# Tuning a nanobody against Immunity protein 51

The target is bacterial Immunity protein 51: MDYKNINKRIAPFTLLVFDEDPQKVRGSLIYYPDGEYRQEVFDTREDEGVEGNGYDWASLALVFLEEKMPELSDAIDFDPEGSMFCAYSSNVDALARFALGLKEFCDDIDTMKDLFSRAELD

The starting nanobody, numbered sequentially along its chain: EVQLVESGGGLVQAGGSLRLSCAASGFSFRLYGMGWYRQAPGKQRVVVASIRPLGSTNYSNSVKGRFTISRDNAKNTVYLQMNSLKPEDTAVYYCAKLSPFGLGLRVEDFDYWGQGTQVTVSS

Computed backbone of the complex, before any changes:
């Protein structure tokens, strides 16, 4: 899979692949929230303490995974920080498919708002 | 700080049931897999059951069909329902949090665990 081509298609997300040890290949999908990209989605739940941080993006990504790409649910793990959304997988092809799907999902703001309305929060 | 607090252990007769609970705090519980492992005196720690954030479960062969792991994200709690208990189930049971990339099949897949709760099954 051509990960450089994928990265052009999934901005603002970045796919990182760690393949220097062929027995321990893994990937990471990261994004540093800037308070602007799709912030209007998170603002729909601002009164619940949602800020649009890495944890909020992880909550959205989790409901997306469950409802739109459930076949990947055992391959994708989330491990965010307040400043960073992060998904991990040892199946890099699954992570790349997830990244492409997530990006396409984020291109439809109305669908994002609908899905985020069902996201579980901390 | 990640904290996991087990409860519900005790003494029970063979064939009986117990329900273990684990209250979790200090992390976004809903985003991480959880599990239970046990250690009998003089024995290695072994994974009993694990559950992923979206509900997929795994069980060791020794408990399959008798034990059920479940989670309640609203309460930040994971449970282990133990039915048809046998004397060989006697152990300290530990609640544990899966690390990223962990499949929940080996104890090394967990990065945090609680103090444990004793389960004793009398014959």

All structures and binding outcomes described here come from computational prediction, and none has been measured.

## The CDR loops and the target's helices

Step 1. What does the swap L54W do in the binder's CDR2?

Result: The modelled interface deteriorates sharply. Binder Leu54 rests against the target's helical residues Leu62, Leu65 and Glu66, whereas the tryptophan variant cannot be placed reliably. The indole ring is probably too bulky for a surface that accommodates leucine. The parent sequence, meaning the best design so far, remains the starting one.

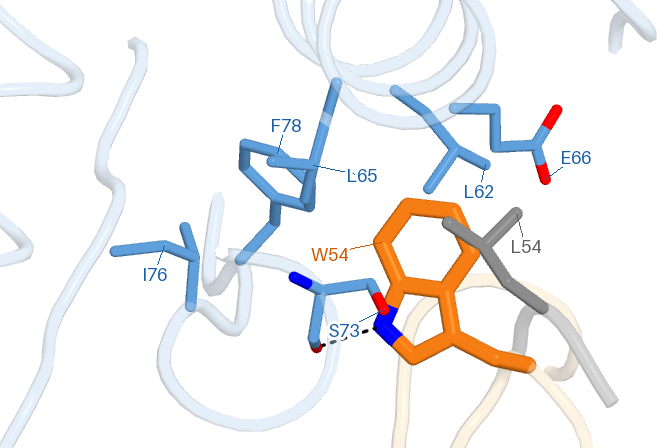
L54W beside target Leu62, Leu65 and Glu66, with the old side chain in gray, the new one in orange and target residues in blue. The close-ups each come from a single predicted structure, whose polar contacts are dashed; the discussion ignores those that don't recur across predictions.

Step 2. How does the binder respond to L103I in CDR3?

Result: Predicted affinity is about the same, and the swap is not kept. Neither isomer makes lasting contact with the target, which may be why branching matters little here. Binder Arg52 loses its hydrogen bond to the backbone of target Ser73 at no evident cost.

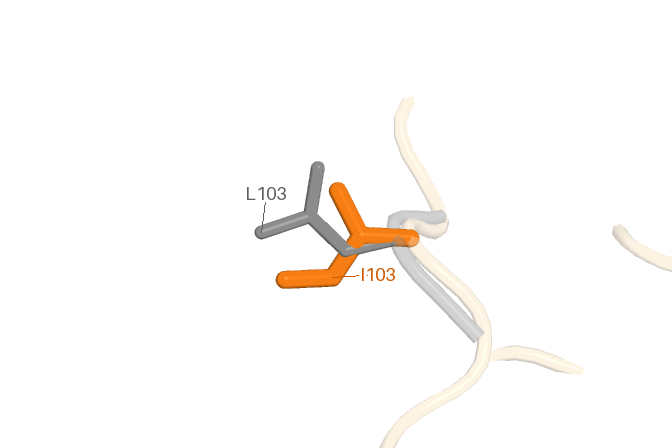
L103I, with no target residue near enough to be drawn.

Step 3. What happens with P53D+S56H in CDR2?

Result: The pair is predicted to destabilize the complex severely and is dropped. Binder Pro53 only grazes target Leu62, as binder Ser56 does target Asp74, yet the variant has no dependable docking position. Losing proline's rigidity or placing a charge beside a leucine could be responsible, but the swaps cannot be judged separately.

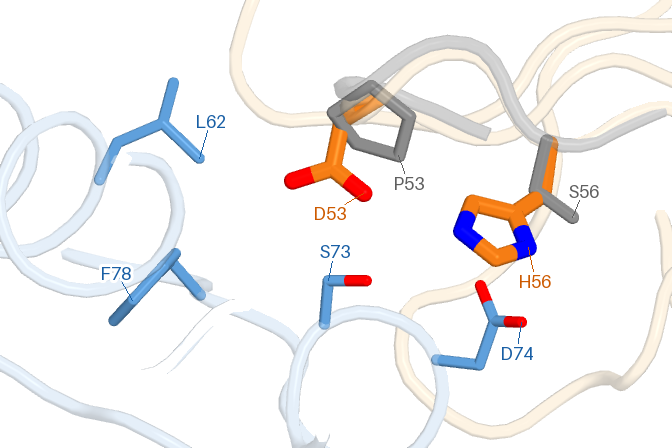
P53D+S56H laid onto the earlier design's pose, near target Leu62 and Asp74.

Step 4. What does S28R bring to CDR1?

Result: Predicted affinity is much lower, so serine stays. Binder Ser28 lies against target Tyr55 and hydrogen-bonds to target Asp122. Arginine touches both but lacks that bond. Nearby, binder Arg30 gains a salt bridge to target Glu120 while losing its hydrogen bonds to the target's Ser59 and Glu120 backbone and its contact with Leu121. A second long, positive side chain seems to displace the first.

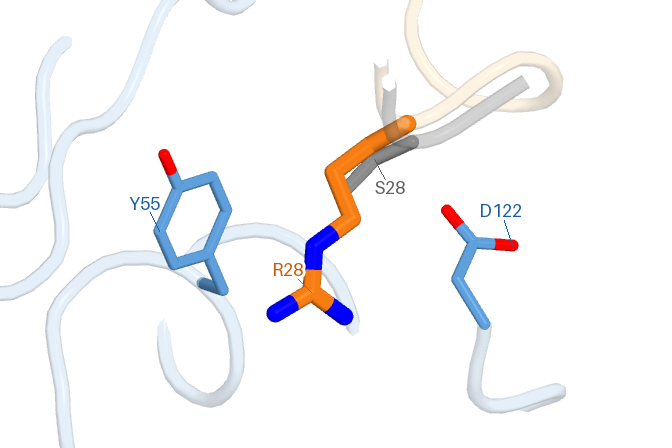
S28R with target Tyr55 and Asp122.

## The acidic loop and the neighbouring strands

Step 5. How does R52S in CDR2 affect the complex?

Result: The modelled interface deteriorates greatly, and the swap is rejected. Binder Arg52 forms salt bridges with target Asp74 and Asp77 and hydrogen-bonds to the target backbone at Ser73 and Ile76. With serine, no convincing complex emerges. A short, neutral side chain presumably lacks both the reach and the charge to engage this acidic loop.

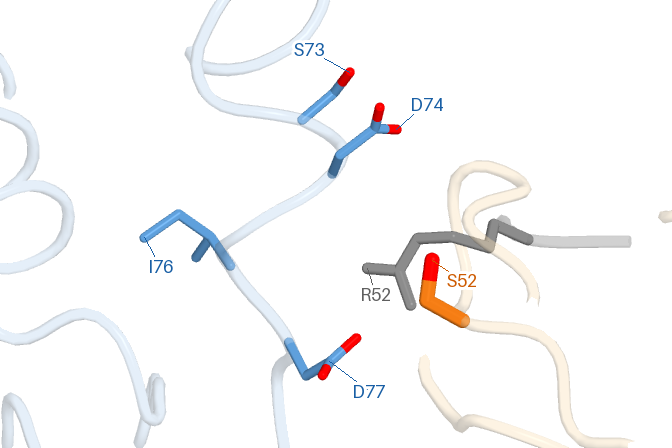
R52S with target Ser73, Asp74, Ile76 and Asp77.

Step 6. What follows from P100N+F101S in CDR3?

Result: Predicted affinity is far lower, leaving the parent sequence unchanged. Binder Pro100 sits against target Asp79 and Tyr88. Binder Phe101 covers target Arg26, Tyr88, Ser89 and Ser90, and its backbone bonds to target Asp77. The polar replacements give no reliable binding geometry, possibly because they remove this nonpolar packing without supplying a substitute.

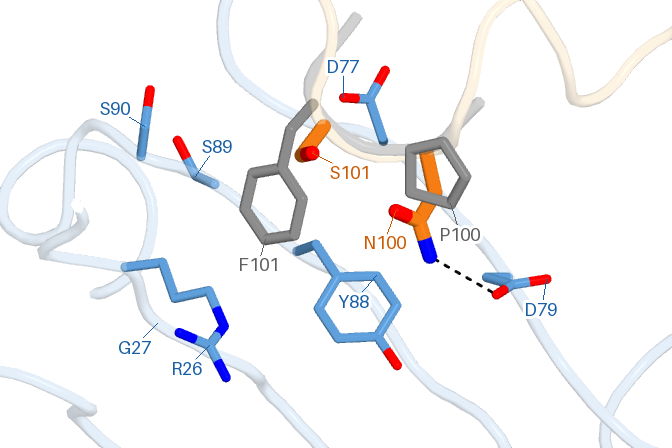
P100N+F101S with target Arg26, Asp77, Asp79 and Tyr88.

Step 7. What is the effect of S56T in CDR2?

Result: The modelled interface is essentially no better or worse, and serine is retained. Binder Ser56 only brushes target Asp74, while threonine packs against it and adds a hydrogen bond. A new bond need not pay off, perhaps because both partners could otherwise bond to water.

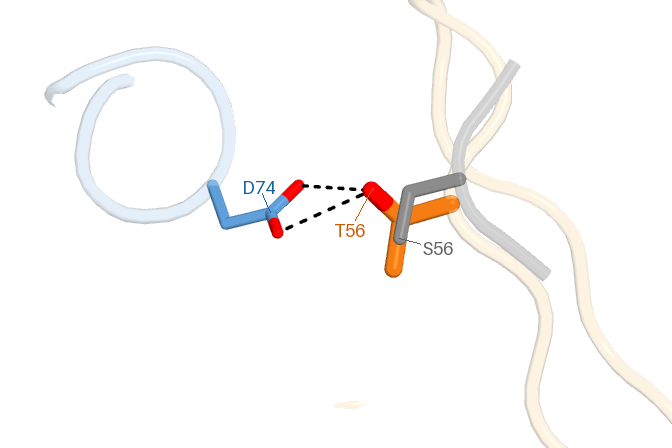
S56T beside target Asp74.

Step 8. What about Y32L+S56T, spanning CDR1 and CDR2?

Result: This combination is predicted to destabilize the complex strongly and is set aside. Binder Tyr32 leans on target Asp79 and hydrogen-bonds to it, and the variant finds no settled position. Since S56T alone is neutral, Y32L is the likely cause, as leucine has no hydroxyl to offer the carboxylate.

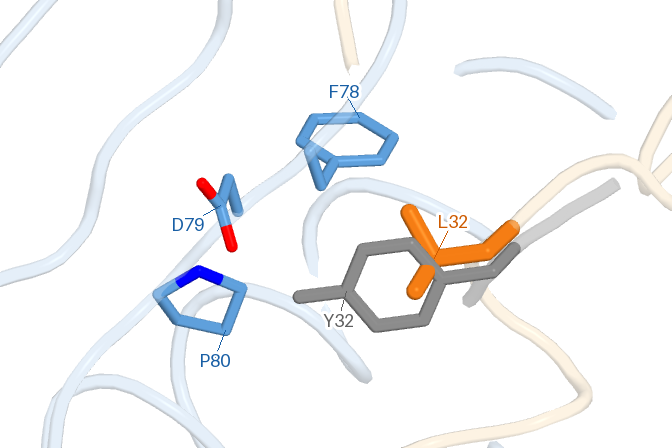
Y32L with target Phe78, Asp79 and Pro80.

## CDR3 and CDR1 across the acidic surface

Step 9. How does the design fare with S99T+R106E in CDR3?

Result: The modelled interface improves, and both swaps enter the parent sequence. Neither position touches the target consistently before or after, so the contacts do not explain the gain. An effect on the loop's shape is possible.

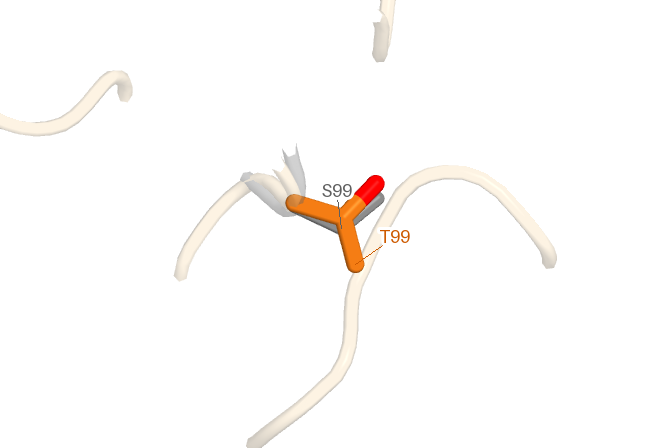
S99T, with no target residue close enough to show.

Step 10. What comes of R30E+P100R, in CDR1 and CDR3?

Result: Predicted affinity is much lower, and neither swap is kept. Binder Arg30 forms a salt bridge with target Asp122 and also engages target Ser59, Glu120 and Leu121. The variant cannot be docked with any certainty. Glutamate is probably repelled by that acidic tail, and arginine may fit poorly where binder Pro100 meets target Asp79 and Tyr88.

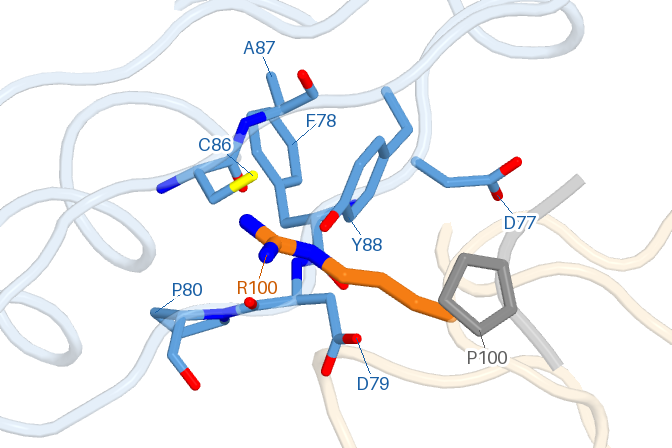
P100R laid onto the earlier design's pose, near target Asp77, Asp79 and Tyr88.

Step 11. What does P100A do by itself?

Result: The modelled interface deteriorates markedly, so the parent sequence stands. Alanine still touches target Asp79 and Tyr88, and the losses appear elsewhere. Binder Arg52 gives up its salt bridge to target Asp74 and its bond to the target Ser73 backbone, and framework Asn73 of the binder loses its bond to target Glu120. Proline's ring may help hold the binder in this orientation.

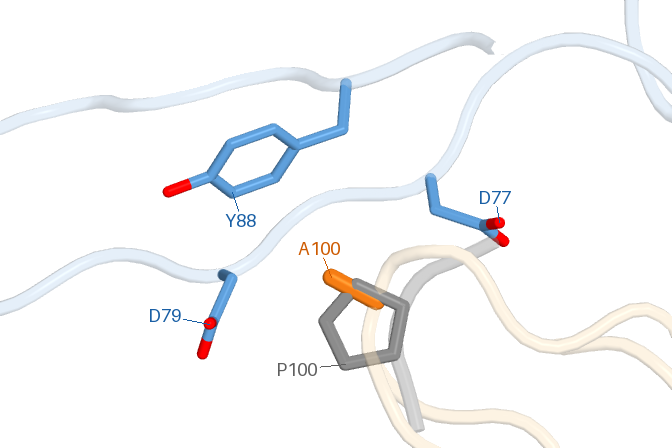
P100A with target Asp77, Asp79 and Tyr88.

Step 12. How does CDR1 take S28R+R30S+Y32R?

Result: The set is predicted to destabilize the complex greatly and is discarded. The new contacts look attractive: binder Arg28 forms salt bridges with target Asp56 and Asp122, and binder Arg32 with target Asp79. However, binder Ser30 offers only a hydrogen bond to target Asp122 in place of the arginine's network, and binder Phe101 loses hold of target Asp77 and Ser90. Added charge pairs apparently do not repay these losses.

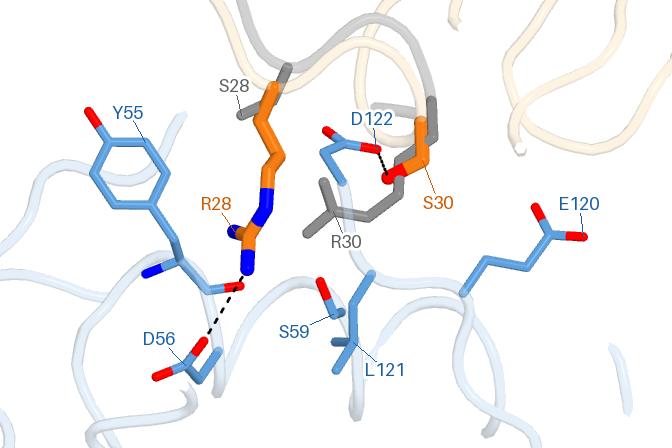
S28R+R30S with target Tyr55, Asp56, Glu120 and Asp122.

Step 13. What happens with L98R+P100A+F101D in CDR3?

Result: Predicted affinity is higher, and all three swaps join the parent sequence. Binder Leu98 has no stable partner on the target, but Arg98 forms a salt bridge with target Asp77. Binder Ala100 keeps the packing against target Asp79 and Tyr88 and adds a backbone hydrogen bond to Asp79. Unlike proline, alanine has a backbone NH to donate. Binder Asp101 abandons the phenylalanine's contacts.

The binder also shifts. Its Tyr32 now bonds to the backbone of target Pro80 instead of to Asp79, and its Arg52 to the backbone of target Asp74 instead of Ser73. Because P100A alone is harmful, its companions probably allow a different fit, although no single swap can take the credit.

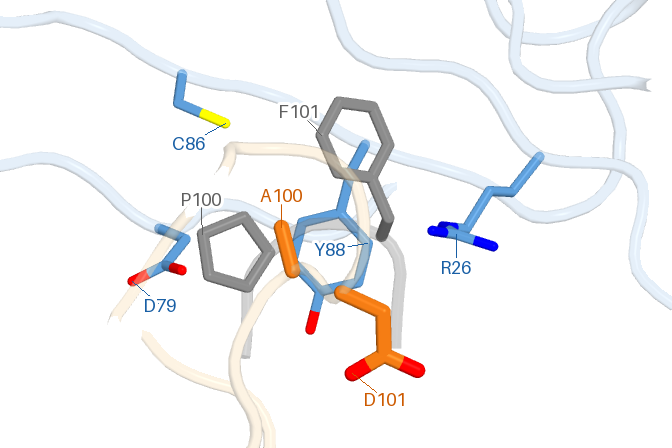
P100A+F101D, with the old binder laid onto the new pose, near target Arg26, Asp79 and Tyr88.

Step 14. Where does S56T+R98T+D101N lead?

Result: The modelled interface deteriorates, and the swaps are left behind. Binder Thr98 loses the salt bridge to target Asp77, binder Asn101 only skims the target around Arg26 and Tyr88, and binder Thr56 again bonds to target Asp74. The binder moves, and its Tyr32 returns to bonding with target Asp79. This suggests, without proving, that Arg98 supports the newer arrangement.

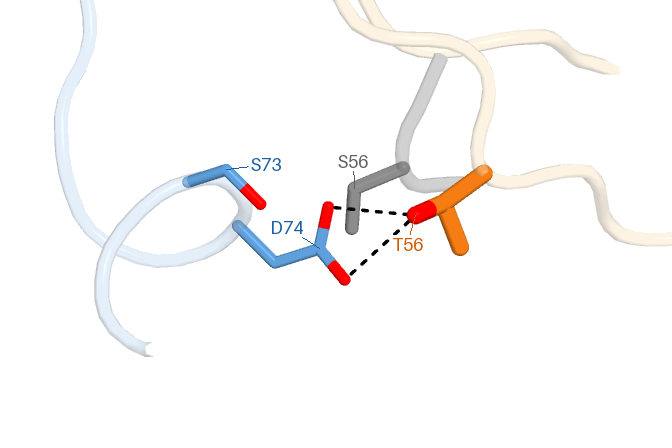
S56T with target Ser73 and Asp74.

## The flanks of the binding site

Step 15. What does G104Y do in CDR3?

Result: The swap is predicted to stabilize the complex and is carried forward. Binder Gly104 makes no persistent contact, whereas tyrosine lies along target Lys24, Val25 and Arg26 and hydrogen-bonds to the Val25 backbone. Binder Leu103 also gains contact with target Ser90, and binder Leu31 with target Ser59. The ring likely helps by covering unused surface while leaving the existing anchors intact.

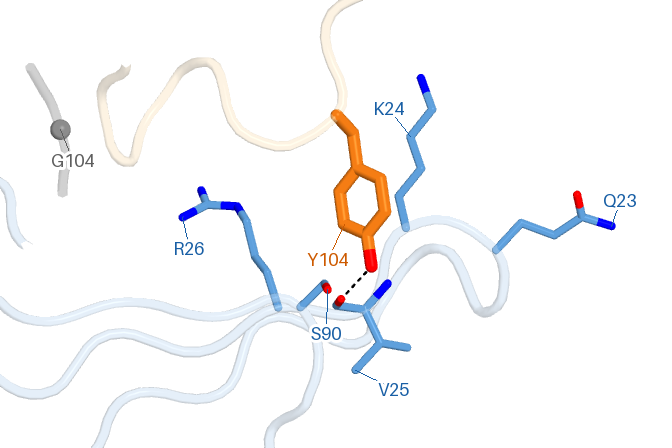
G104Y, with the old binder laid onto the new pose, beside target Lys24, Val25 and Arg26.

Step 16. How does S28R+R30L+S56R play out across CDR1 and CDR2?

Result: Predicted affinity is lower, and the parent sequence holds. Binder Arg28 trades serine's bond to target Asp122 for contact with target Tyr55, a salt bridge to Asp56 and a bond to Ser59. Binder Leu30 still touches target Glu120 and Asp122 but cannot keep the salt bridges to them. Binder Arg56 rests on target Ser73 and Asp74 without pairing charges. The loss of Arg30 is a plausible cause, though it is not isolated.

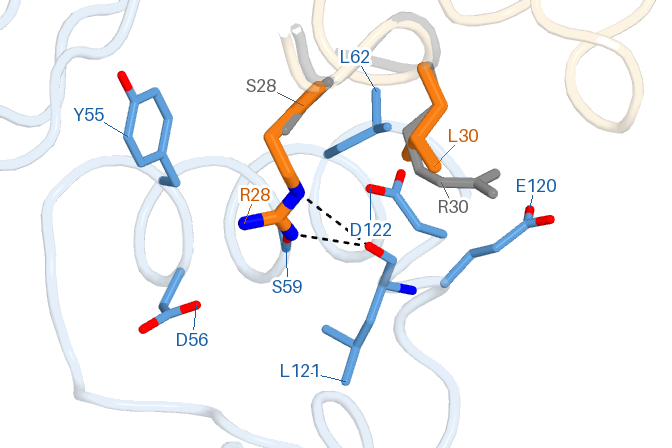
S28R+R30L with target Tyr55, Asp56, Ser59, Glu120 and Asp122.

Step 17. What is the effect of L31M+L54W, in CDR1 and CDR2?

Result: The modelled interface deteriorates severely, and both leucines stay. Binder Leu31 nestles against target Tyr55, Ala58 and Ser59, and binder Leu54 against target Leu62, Leu65, Glu66 and Ser73. The variant yields no trustworthy placement. L54W alone behaves this way in step 1, so tryptophan's bulk is the likely problem, and methionine's effect remains unknown.

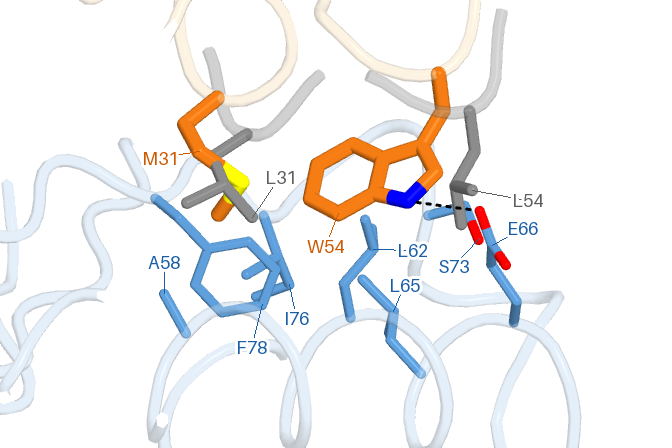
L31M+L54W with target Ala58, Leu62, Leu65 and Glu66.

## The interface as a whole

The best design comes from step 15 and carries L98R+S99T+P100A+F101D+G104Y+R106E. Its interface is modelled with confidence, and its predicted affinity is far higher than that of the starting nanobody.

Its sequence is: EVQLVESGGGLVQAGGSLRLSCAASGFSFRLYGMGWYRQAPGKQRVVVASIRPLGSTNYSNSVKGRFTISRDNAKNTVYLQMNSLKPEDTAVYYCAKRTADGLYLEVEDFDYWGQGTQVTVSS

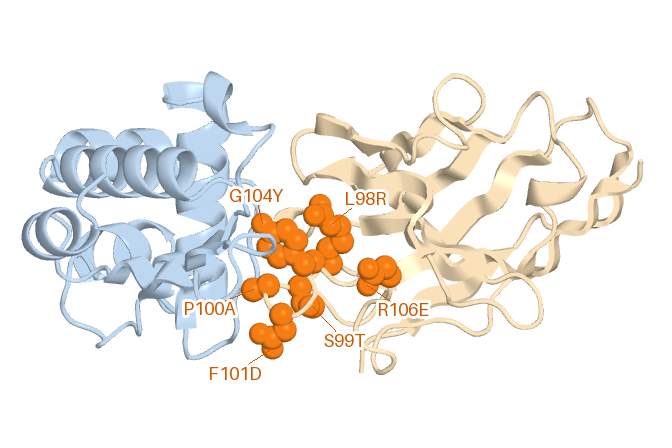
The final complex, with the target in pale blue, the binder in pale orange and the side chains that differ from the start as orange spheres.

The predictions favor well-placed arginines against this target's acidic patches: binder Arg30 at target Glu120 and Asp122, and binder Arg52 and Arg98 around target Asp77. They favor leucines at binder positions 31 and 54 against the helices, and a small hydrogen-bonding serine at 28. Tyrosines suit binder position 32, beside target Asp79 and Pro80, and position 104, along target Lys24 to Arg26, where they combine packing with a hydrogen bond.

In CDR3, the predictions favor keeping swaps in their groups. Binder Ala100 fits against target Asp79 and Tyr88 in the company of Arg98 and Asp101, while Thr99 and Glu106 are supported only as a pair. They argue against tryptophan at binder position 54, arginine at 28, replacing Arg30, Tyr32 or Arg52, and introducing Ala100 alone. Extra salt bridges are not favored when they come at the expense of established anchors.